# Designing a minibinder against a DUF951 protein

An arginine on a β-strand, with a second arginine next to it and a lysine in a nearby loop, marks this site on a DUF951 domain-containing protein from Tissierellia. The binder is a helical protein of 91 residues.

Target sequence: MKILKYFEGEIVTLKKPHACGENRWKILKKGVDVKLQCEECGKIVSLERIEFERRIRRILLDTGKWIAIVNRE

Starting binder: GDEALIARMSPKYRADARRLVRESRRIEREARRLVVERGVSVDVAEDIAEDAEYMAEAELEKMLSEESSSGLQRLKDRLEKALHAKMDRLQ

Co-folded model of the target and the binder:
Amino acid sequence: MKILKYFEGEIVTLKKPHACGENRWKILKKGVDVKLQCEECGKIVSLERIEFERRIRRILLDTGKWIAIVNRE
Amino acid sequence: GDEALIARMSPKYRADARRLVRESRRIEREARRLVVERGVSVDVAEDIAEDAEYMAEAELEKMLSEESSSGLQRLKDRLEKALHAKMDRLQ
Repeated sequence: MKILKYFEGEIVTLKKPHACGENRWKILKKGVDVKLQCEECGKIVSLERIEFERRIRRILLDTGKWIAIVNRE
Repeated sequence: GDEALIARMSPKYRADARRLVRESRRIEREARRLVVERGVSVDVAEDIAEDAEYMAEAELEKMLSEESSSGLQRLKDRLEKALHAKMDRLQ
């Protein structure tokens, strides 16, 4: 089992893009639910934390590099 | 892709990386057979295929950074767990 490392303010991609075509999401709140804002259209969605963790794929590091969330240490 | 990542690895790990990719493709084929045998939708098959592709790419990237062959077992474990969980939810 791997604990995924992500924090509020970070930008991630999910398994499927938003209906608008964008797949960059800003993490607004990290609690029992995770709130995400689409970076293109600004729509806010809320996912249960376990469902979010099933759908998250990549995360943008401060260096500008995208990495797979499961590889983040 | 996968061939670009494999080309960046030292030669002694390339065979393991190729075995990892072949195993991922085998698991994708098994998932697609379950679609036919159990009548699950094409959307479910594509979902499983995306999971497998993502996990394989993540493990290749980790093998590149660690220069190790342990990624094959990690991939097998993750894909089997993900497949089992999806099949349980289809019940």

All structures here are predicted, and every verdict on binding is computed from them, not measured.

At the start, the binder's helix 3 does most of the touching. Its Asp47, Glu50, Asp51, Glu57 and Glu61 form salt bridges across the target's Lys15, Arg57 and Arg58, while its Tyr54 lies against target Arg57 and Ala68. From helix 4, binder Arg78 reaches target Val70.

Mutations are always in the binder. Each mutant is compared with the reference, the best design so far.

## Positions outside the contact surface

What happens when helix 4 receives K76L/A82F?

Prediction: Affinity is higher, and this mutant becomes the reference. Neither position holds a lasting target contact before or after. Elsewhere, binder Tyr54 gains packing and a backbone hydrogen bond with target Val70, binder Asp47 pairs with target Lys16, and binder Lys86 moves away from target Lys15. The new hydrophobic side chains may adjust how the helices sit together, though their separate effects are unknown.

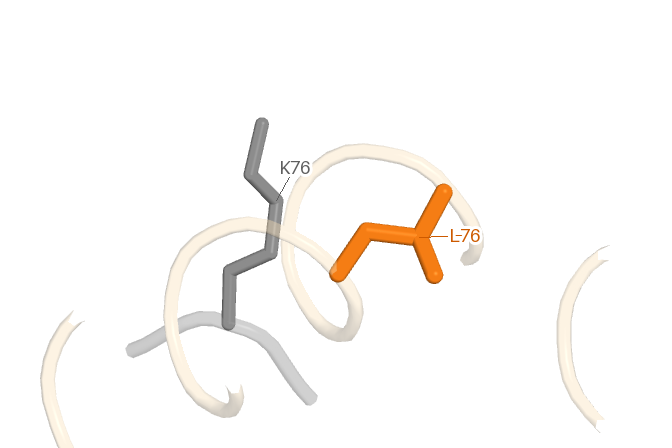
K76L has no target residue near enough to draw; close-ups show the old side chain in gray, the new in orange and any target residues in blue. In every panel, a dashed line is a polar contact in that particular model; the discussion ignores those that don't recur across predictions.

How does D2T/E59A, in helices 1 and 3, compare?

Prediction: Affinity is much higher, so the reference now carries these mutations too. Again, neither position engages the target in either form. Binder Met55 now meets target Val70, and binder Lys62 rests against target Asn71 and forms a salt bridge with Glu73, while binder Asp47 loses its bridge to Lys16 and its packing with Lys15. Alanine favors helices and may steady helix 3, but any benefit appears indirect and cannot be assigned to one mutation.

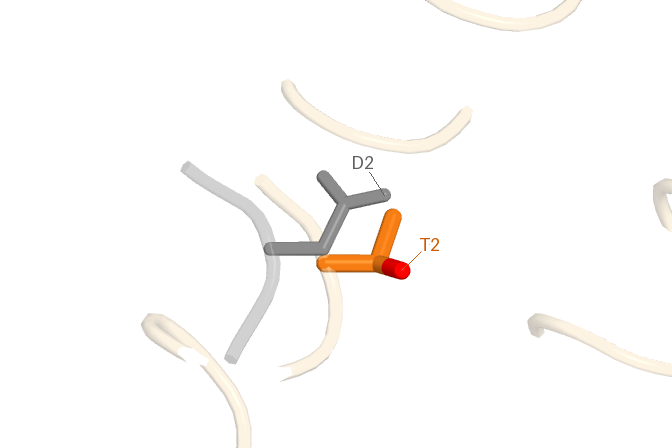
D2T, with no target residue close enough to appear.

## Helix 3 and the basic patch

What follows from Y54L/K86F?

Prediction: Affinity is much lower, and the complex cannot be modelled reliably. In the reference, Tyr54 lies against target Arg57, Ala68 and Val70 and hydrogen-bonds to the backbone of Arg57 and Ile69. Leucine has neither the ring nor the hydroxyl. Replacing Lys86, which in this reference is again near target Lys15, should ease repulsion, making the tyrosine the likelier loss.

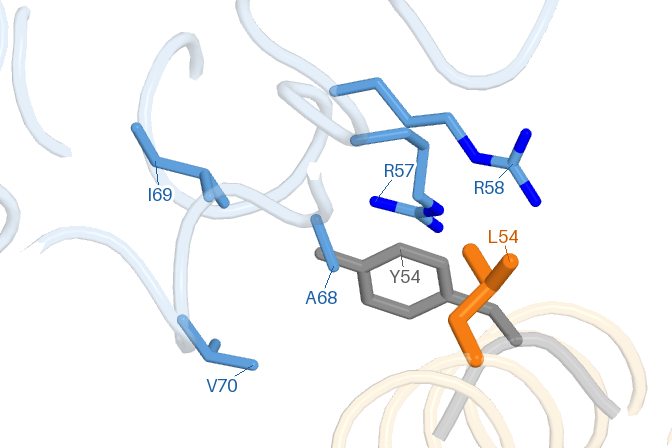
Y54L beside target Arg57, Arg58, Ala68, Ile69 and Val70.

Where does D47E/E61R leave the design?

Prediction: Affinity falls far below the reference, with no trustworthy binding mode. Asp47 normally pairs with target Lys15, and Glu61 with target Arg58. The first mutation lengthens an acid, whereas the second sets a positive charge opposite an arginine. That reversal is the more obvious suspect, although it is not tested alone.

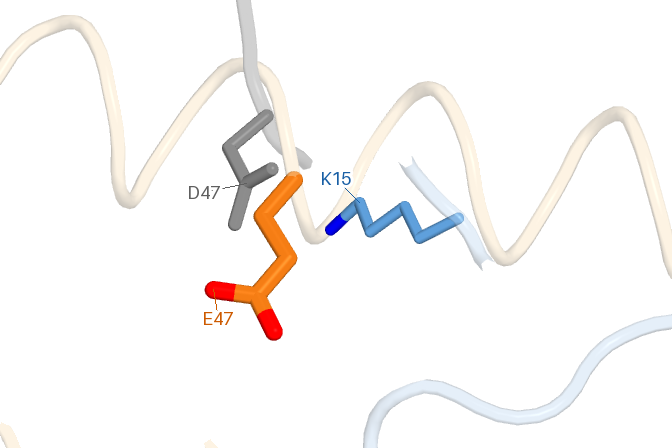
D47E near target Lys15, overlaid on the reference pose.

What is the effect of D51N/E61K?

Prediction: Much lower affinity results, and the binder's placement is uncertain. Asp51 bridges target Lys15 and Arg57; asparagine keeps its size but drops the charge. Lysine at 61 turns an attraction to target Arg58 into a probable repulsion.

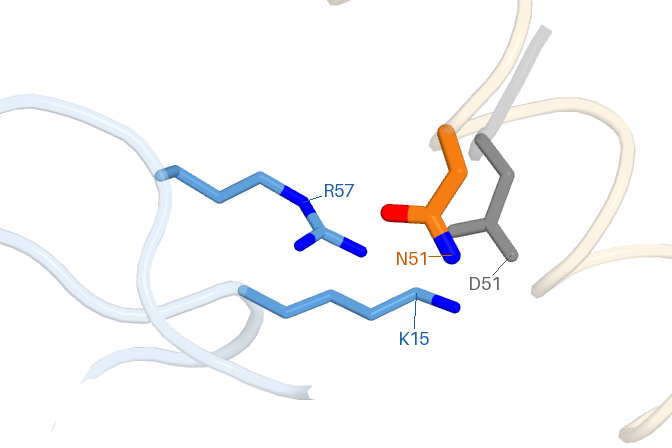
D51N with target Lys15 and Arg57, superimposed on the reference pose.

How does Y54W/R78V fare?

Prediction: Affinity is far lower. Trp54 still lies against target Arg57 and Val70 and also touches Ile69, but the tyrosine's backbone hydrogen bonds are gone. Val78 gives up Arg78's packing against target Val70 and its hydrogen bonds to the Val70 backbone and Asn71. Binder Arg89 also leaves target Arg54. Hydrophobic contact seemingly cannot replace these polar links.

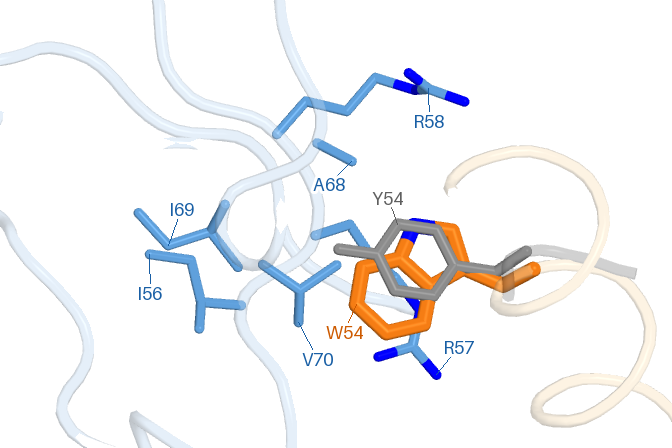
Y54W among target residues including Arg57, Ile69 and Val70.

What does D47L/F82D do?

Prediction: Affinity drops steeply, and no dependable complex emerges. Leucine cannot keep Asp47's salt bridge to target Lys15. Phe82 only grazes target Arg57, so an aspartate there might seem a useful charge partner, but it may instead disturb packing within the binder.

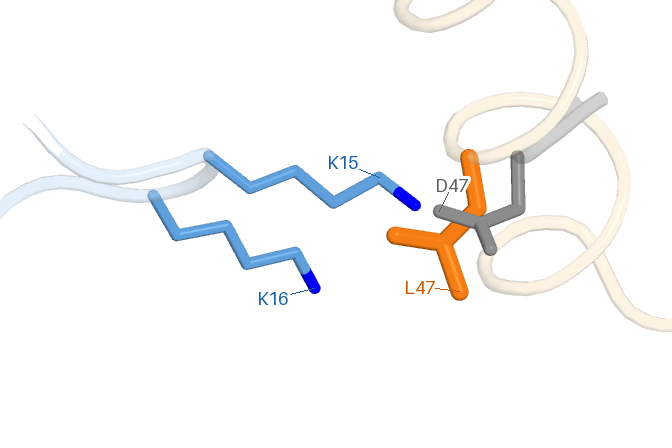
D47L next to target Lys15 and Lys16.

And if the mutations are Y54H/E57F?

Prediction: This mutant has much lower affinity and an unresolved pose. Histidine's smaller ring probably cannot reproduce Tyr54's reach to the target backbone. Phenylalanine, meanwhile, removes the charge that pairs binder Glu57 with target Arg58.

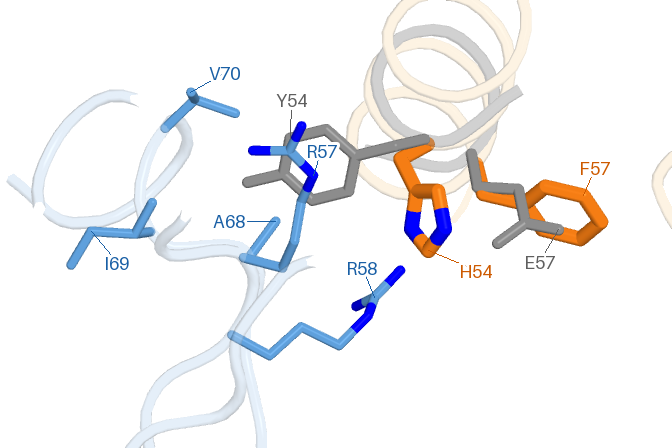
Y54H/E57F laid onto the reference pose, with target Arg57, Arg58, Ala68, Ile69 and Val70.

What comes of D51Y/E57D?

Prediction: Affinity is sharply lower, and the model cannot place the binder with confidence. Tyrosine puts a bulky neutral ring where Asp51 joins target Lys15 and Arg57. Aspartate at 57 retains the charge, but its shorter side chain may struggle to reach target Arg58.

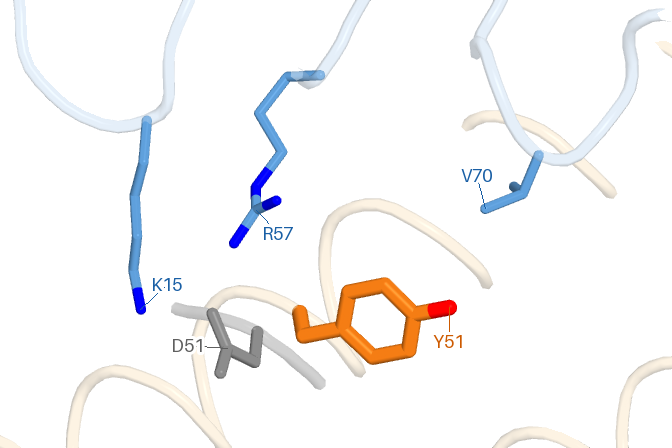
D51Y set on the reference pose near target Lys15, Arg57 and Val70.

## Helices 3 and 4 across the site

How does the interface respond to E50L/R78K?

Prediction: Affinity is much lower. Glu50 only brushes target Lys15 in the reference, whereas Leu50 settles against Lys15 and Lys16, and binder Asp47 gains packing with Lys15. However, Lys78 keeps none of the arginine's contacts with target Val70 and Asn71. Binder Met55, Lys62 and Arg89 also lose their packing with Val70, Asn71 and Arg54, respectively. Positive charge alone seems insufficient at 78, perhaps because arginine's broad guanidinium group offers more ways to hydrogen-bond.

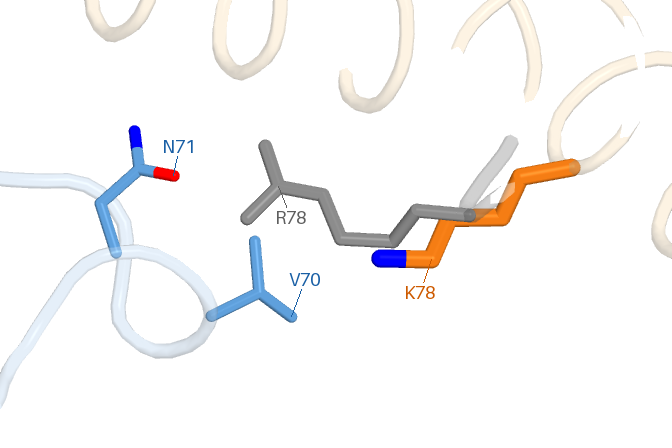
R78K alongside target Val70 and Asn71.

What should be expected of E46D/Y54L?

Prediction: Affinity is again far lower, without a credible docked structure. Glu46 has no regular target contact, and aspartate preserves its charge. Leucine at 54 has now fared poorly with two different partner mutations, which strengthens the inference that the tyrosine's ring and hydrogen bonds matter.

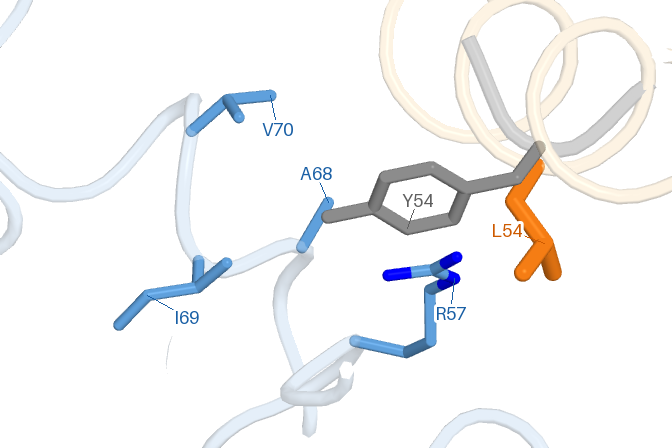
Y54L facing target Arg57, Ala68, Ile69 and Val70.

What happens with A58T/K62Q, further along helix 3?

Prediction: A large drop in affinity leaves the pose in doubt. Binder Ala58 hydrogen-bonds to target Asn71 through its backbone, so the helix approaches closely here. Branched threonine may crowd that approach or weaken the helix. Glutamine also lacks the charge for Lys62's salt bridge with target Glu73.

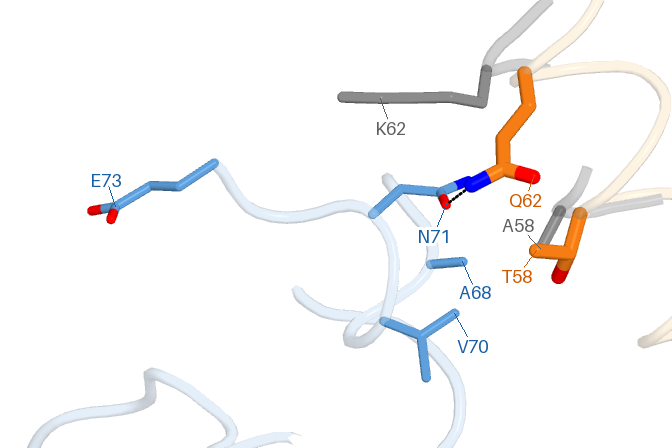
A58T/K62Q with target Ala68, Val70, Asn71 and Glu73.

How does R78F/R89Y, both in helix 4, turn out?

Prediction: The mutant's affinity is much lower, and neither ring maintains contact with the target. Phenylalanine cannot supply Arg78's hydrogen bonds to target Val70 and Asn71. Tyrosine at 89 removes a like-charge encounter with target Arg54, but also the packing against it. Valine, lysine and phenylalanine at 78 all lose touch with the target, pointing to a specific role for arginine.

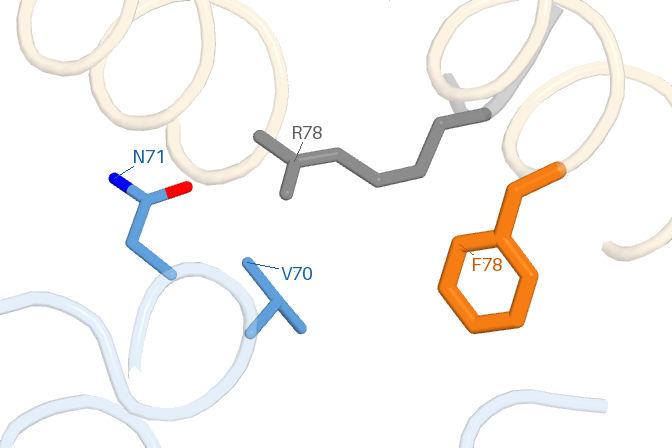
R78F near target Val70 and Asn71.

What does D47W/K62Q bring?

Prediction: Affinity ends up far lower. Trp47 lies against target Lys15 and Arg54 but forfeits the salt bridge to Lys15. Gln62 still touches target Asn71 while losing the bridge to Glu73. Binder Arg78 and Arg89 lose packing with target Val70 and Arg54, though binder Lys86 does move clear of Lys15. The added aromatic surface apparently does not repay the lost charge pairs.

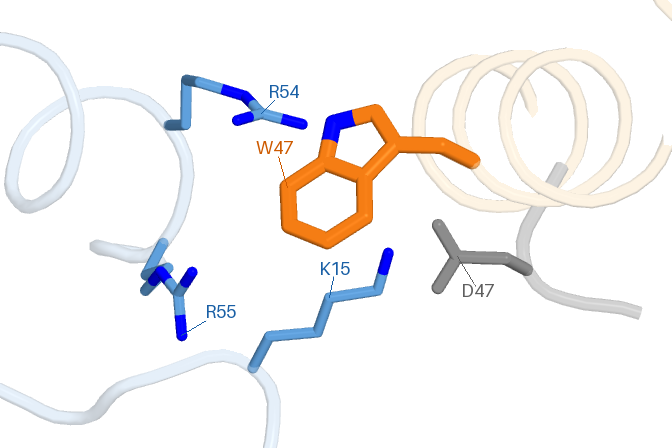
D47W beside target Lys15, Arg54 and Arg55.

## The middle of helix 3

What is the outcome of D51S/E61D?

Prediction: Much lower affinity accompanies an unreliable pose. Serine is too short and uncharged to replace Asp51 between target Lys15 and Arg57. Asp61 remains acidic but may fall short of target Arg58. Every replacement tried at 51 removes the charge, so that loss could explain this result even if Asp61 is tolerated.

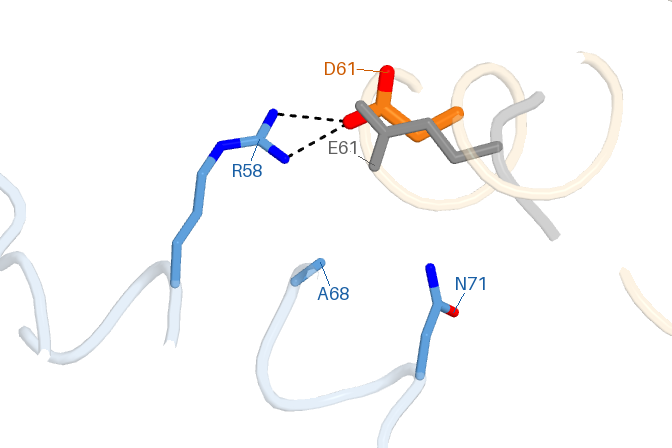
E61D with target Arg58, Ala68 and Asn71.

How do the adjacent mutations E57F/A58P behave?

Prediction: Affinity is greatly reduced, and no convincing binding mode is found. Phe57 abandons the salt bridge to target Arg58. Proline lacks a backbone amide hydrogen and tends to kink helices, so it probably distorts the stretch where Ala58 meets target Asn71.

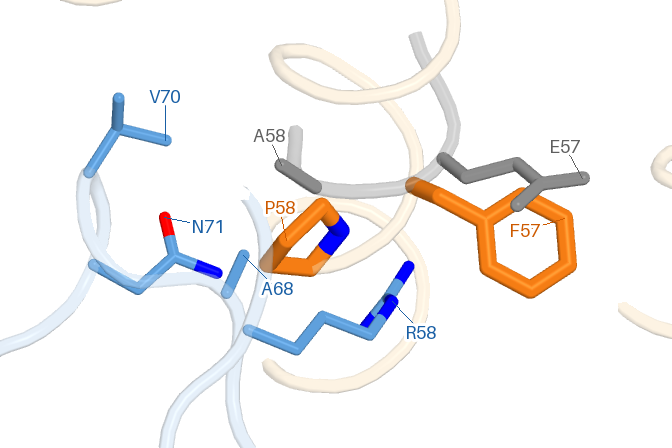
E57F/A58P mapped onto the reference pose, with target Arg58, Ala68, Val70 and Asn71.

What about A58I/R89F?

Prediction: Affinity is far lower, and the binder's position is unsettled. Isoleucine, like threonine, branches near the backbone and may obstruct the approach to target Asn71. Phenylalanine replaces the arginine that rests against target Arg54, so position 58 cannot take the blame with certainty.

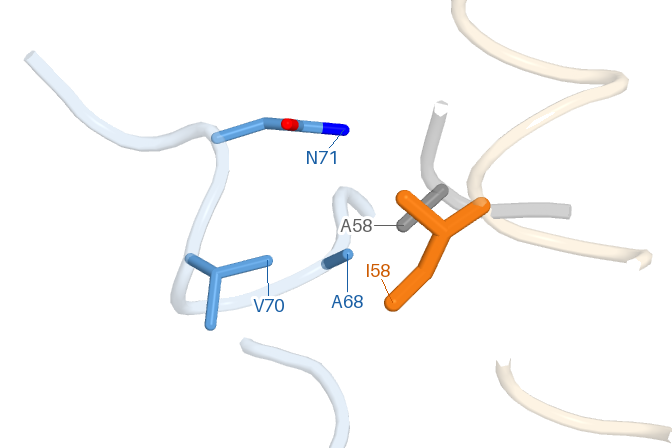
A58I near target Ala68, Val70 and Asn71.

## What this target wants

The best design overall is the second mutant, carrying K76L/A82F and D2T/E59A. Its predicted affinity is much higher than that of the starting binder, and its interface is modelled with confidence.

Final binder: GTEALIARMSPKYRADARRLVRESRRIEREARRLVVERGVSVDVAEDIAEDAEYMAEAALEKMLSEESSSGLQRLLDRLEKFLHAKMDRLQ

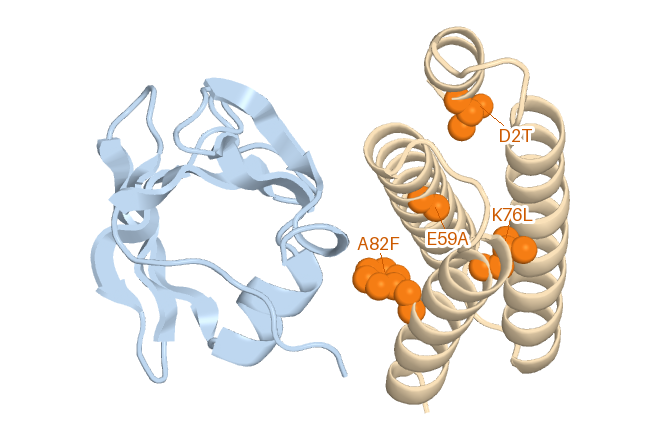
The final complex, with the target in pale blue, the binder in pale orange and side chains that differ from the start as orange spheres.

Because mutations come in pairs, preferences at single positions are inferences. The predictions favor an acidic face on binder helix 3: Asp47 and Asp51 for target Lys15, Asp51 also for Arg57, and Glu57 and Glu61 for Arg58. Within that face they favor tyrosine at 54, which combines ring packing with hydrogen bonds to the target backbone, and a small, helix-friendly alanine at 58. Around the target's C-terminal end, they favor binder Met55 against Val70, Lys62 paired with Glu73, and Arg78 hydrogen-bonded to Val70 and Asn71.

They disfavor neutralizing or reversing those acids, trading polar links for hydrophobic bulk, and putting branched residues or proline at 58. Even conservative swaps at contact positions appear only in mutants with much lower predicted affinity. The computed gains come from positions with little or no target contact, with the contacting side chains left intact.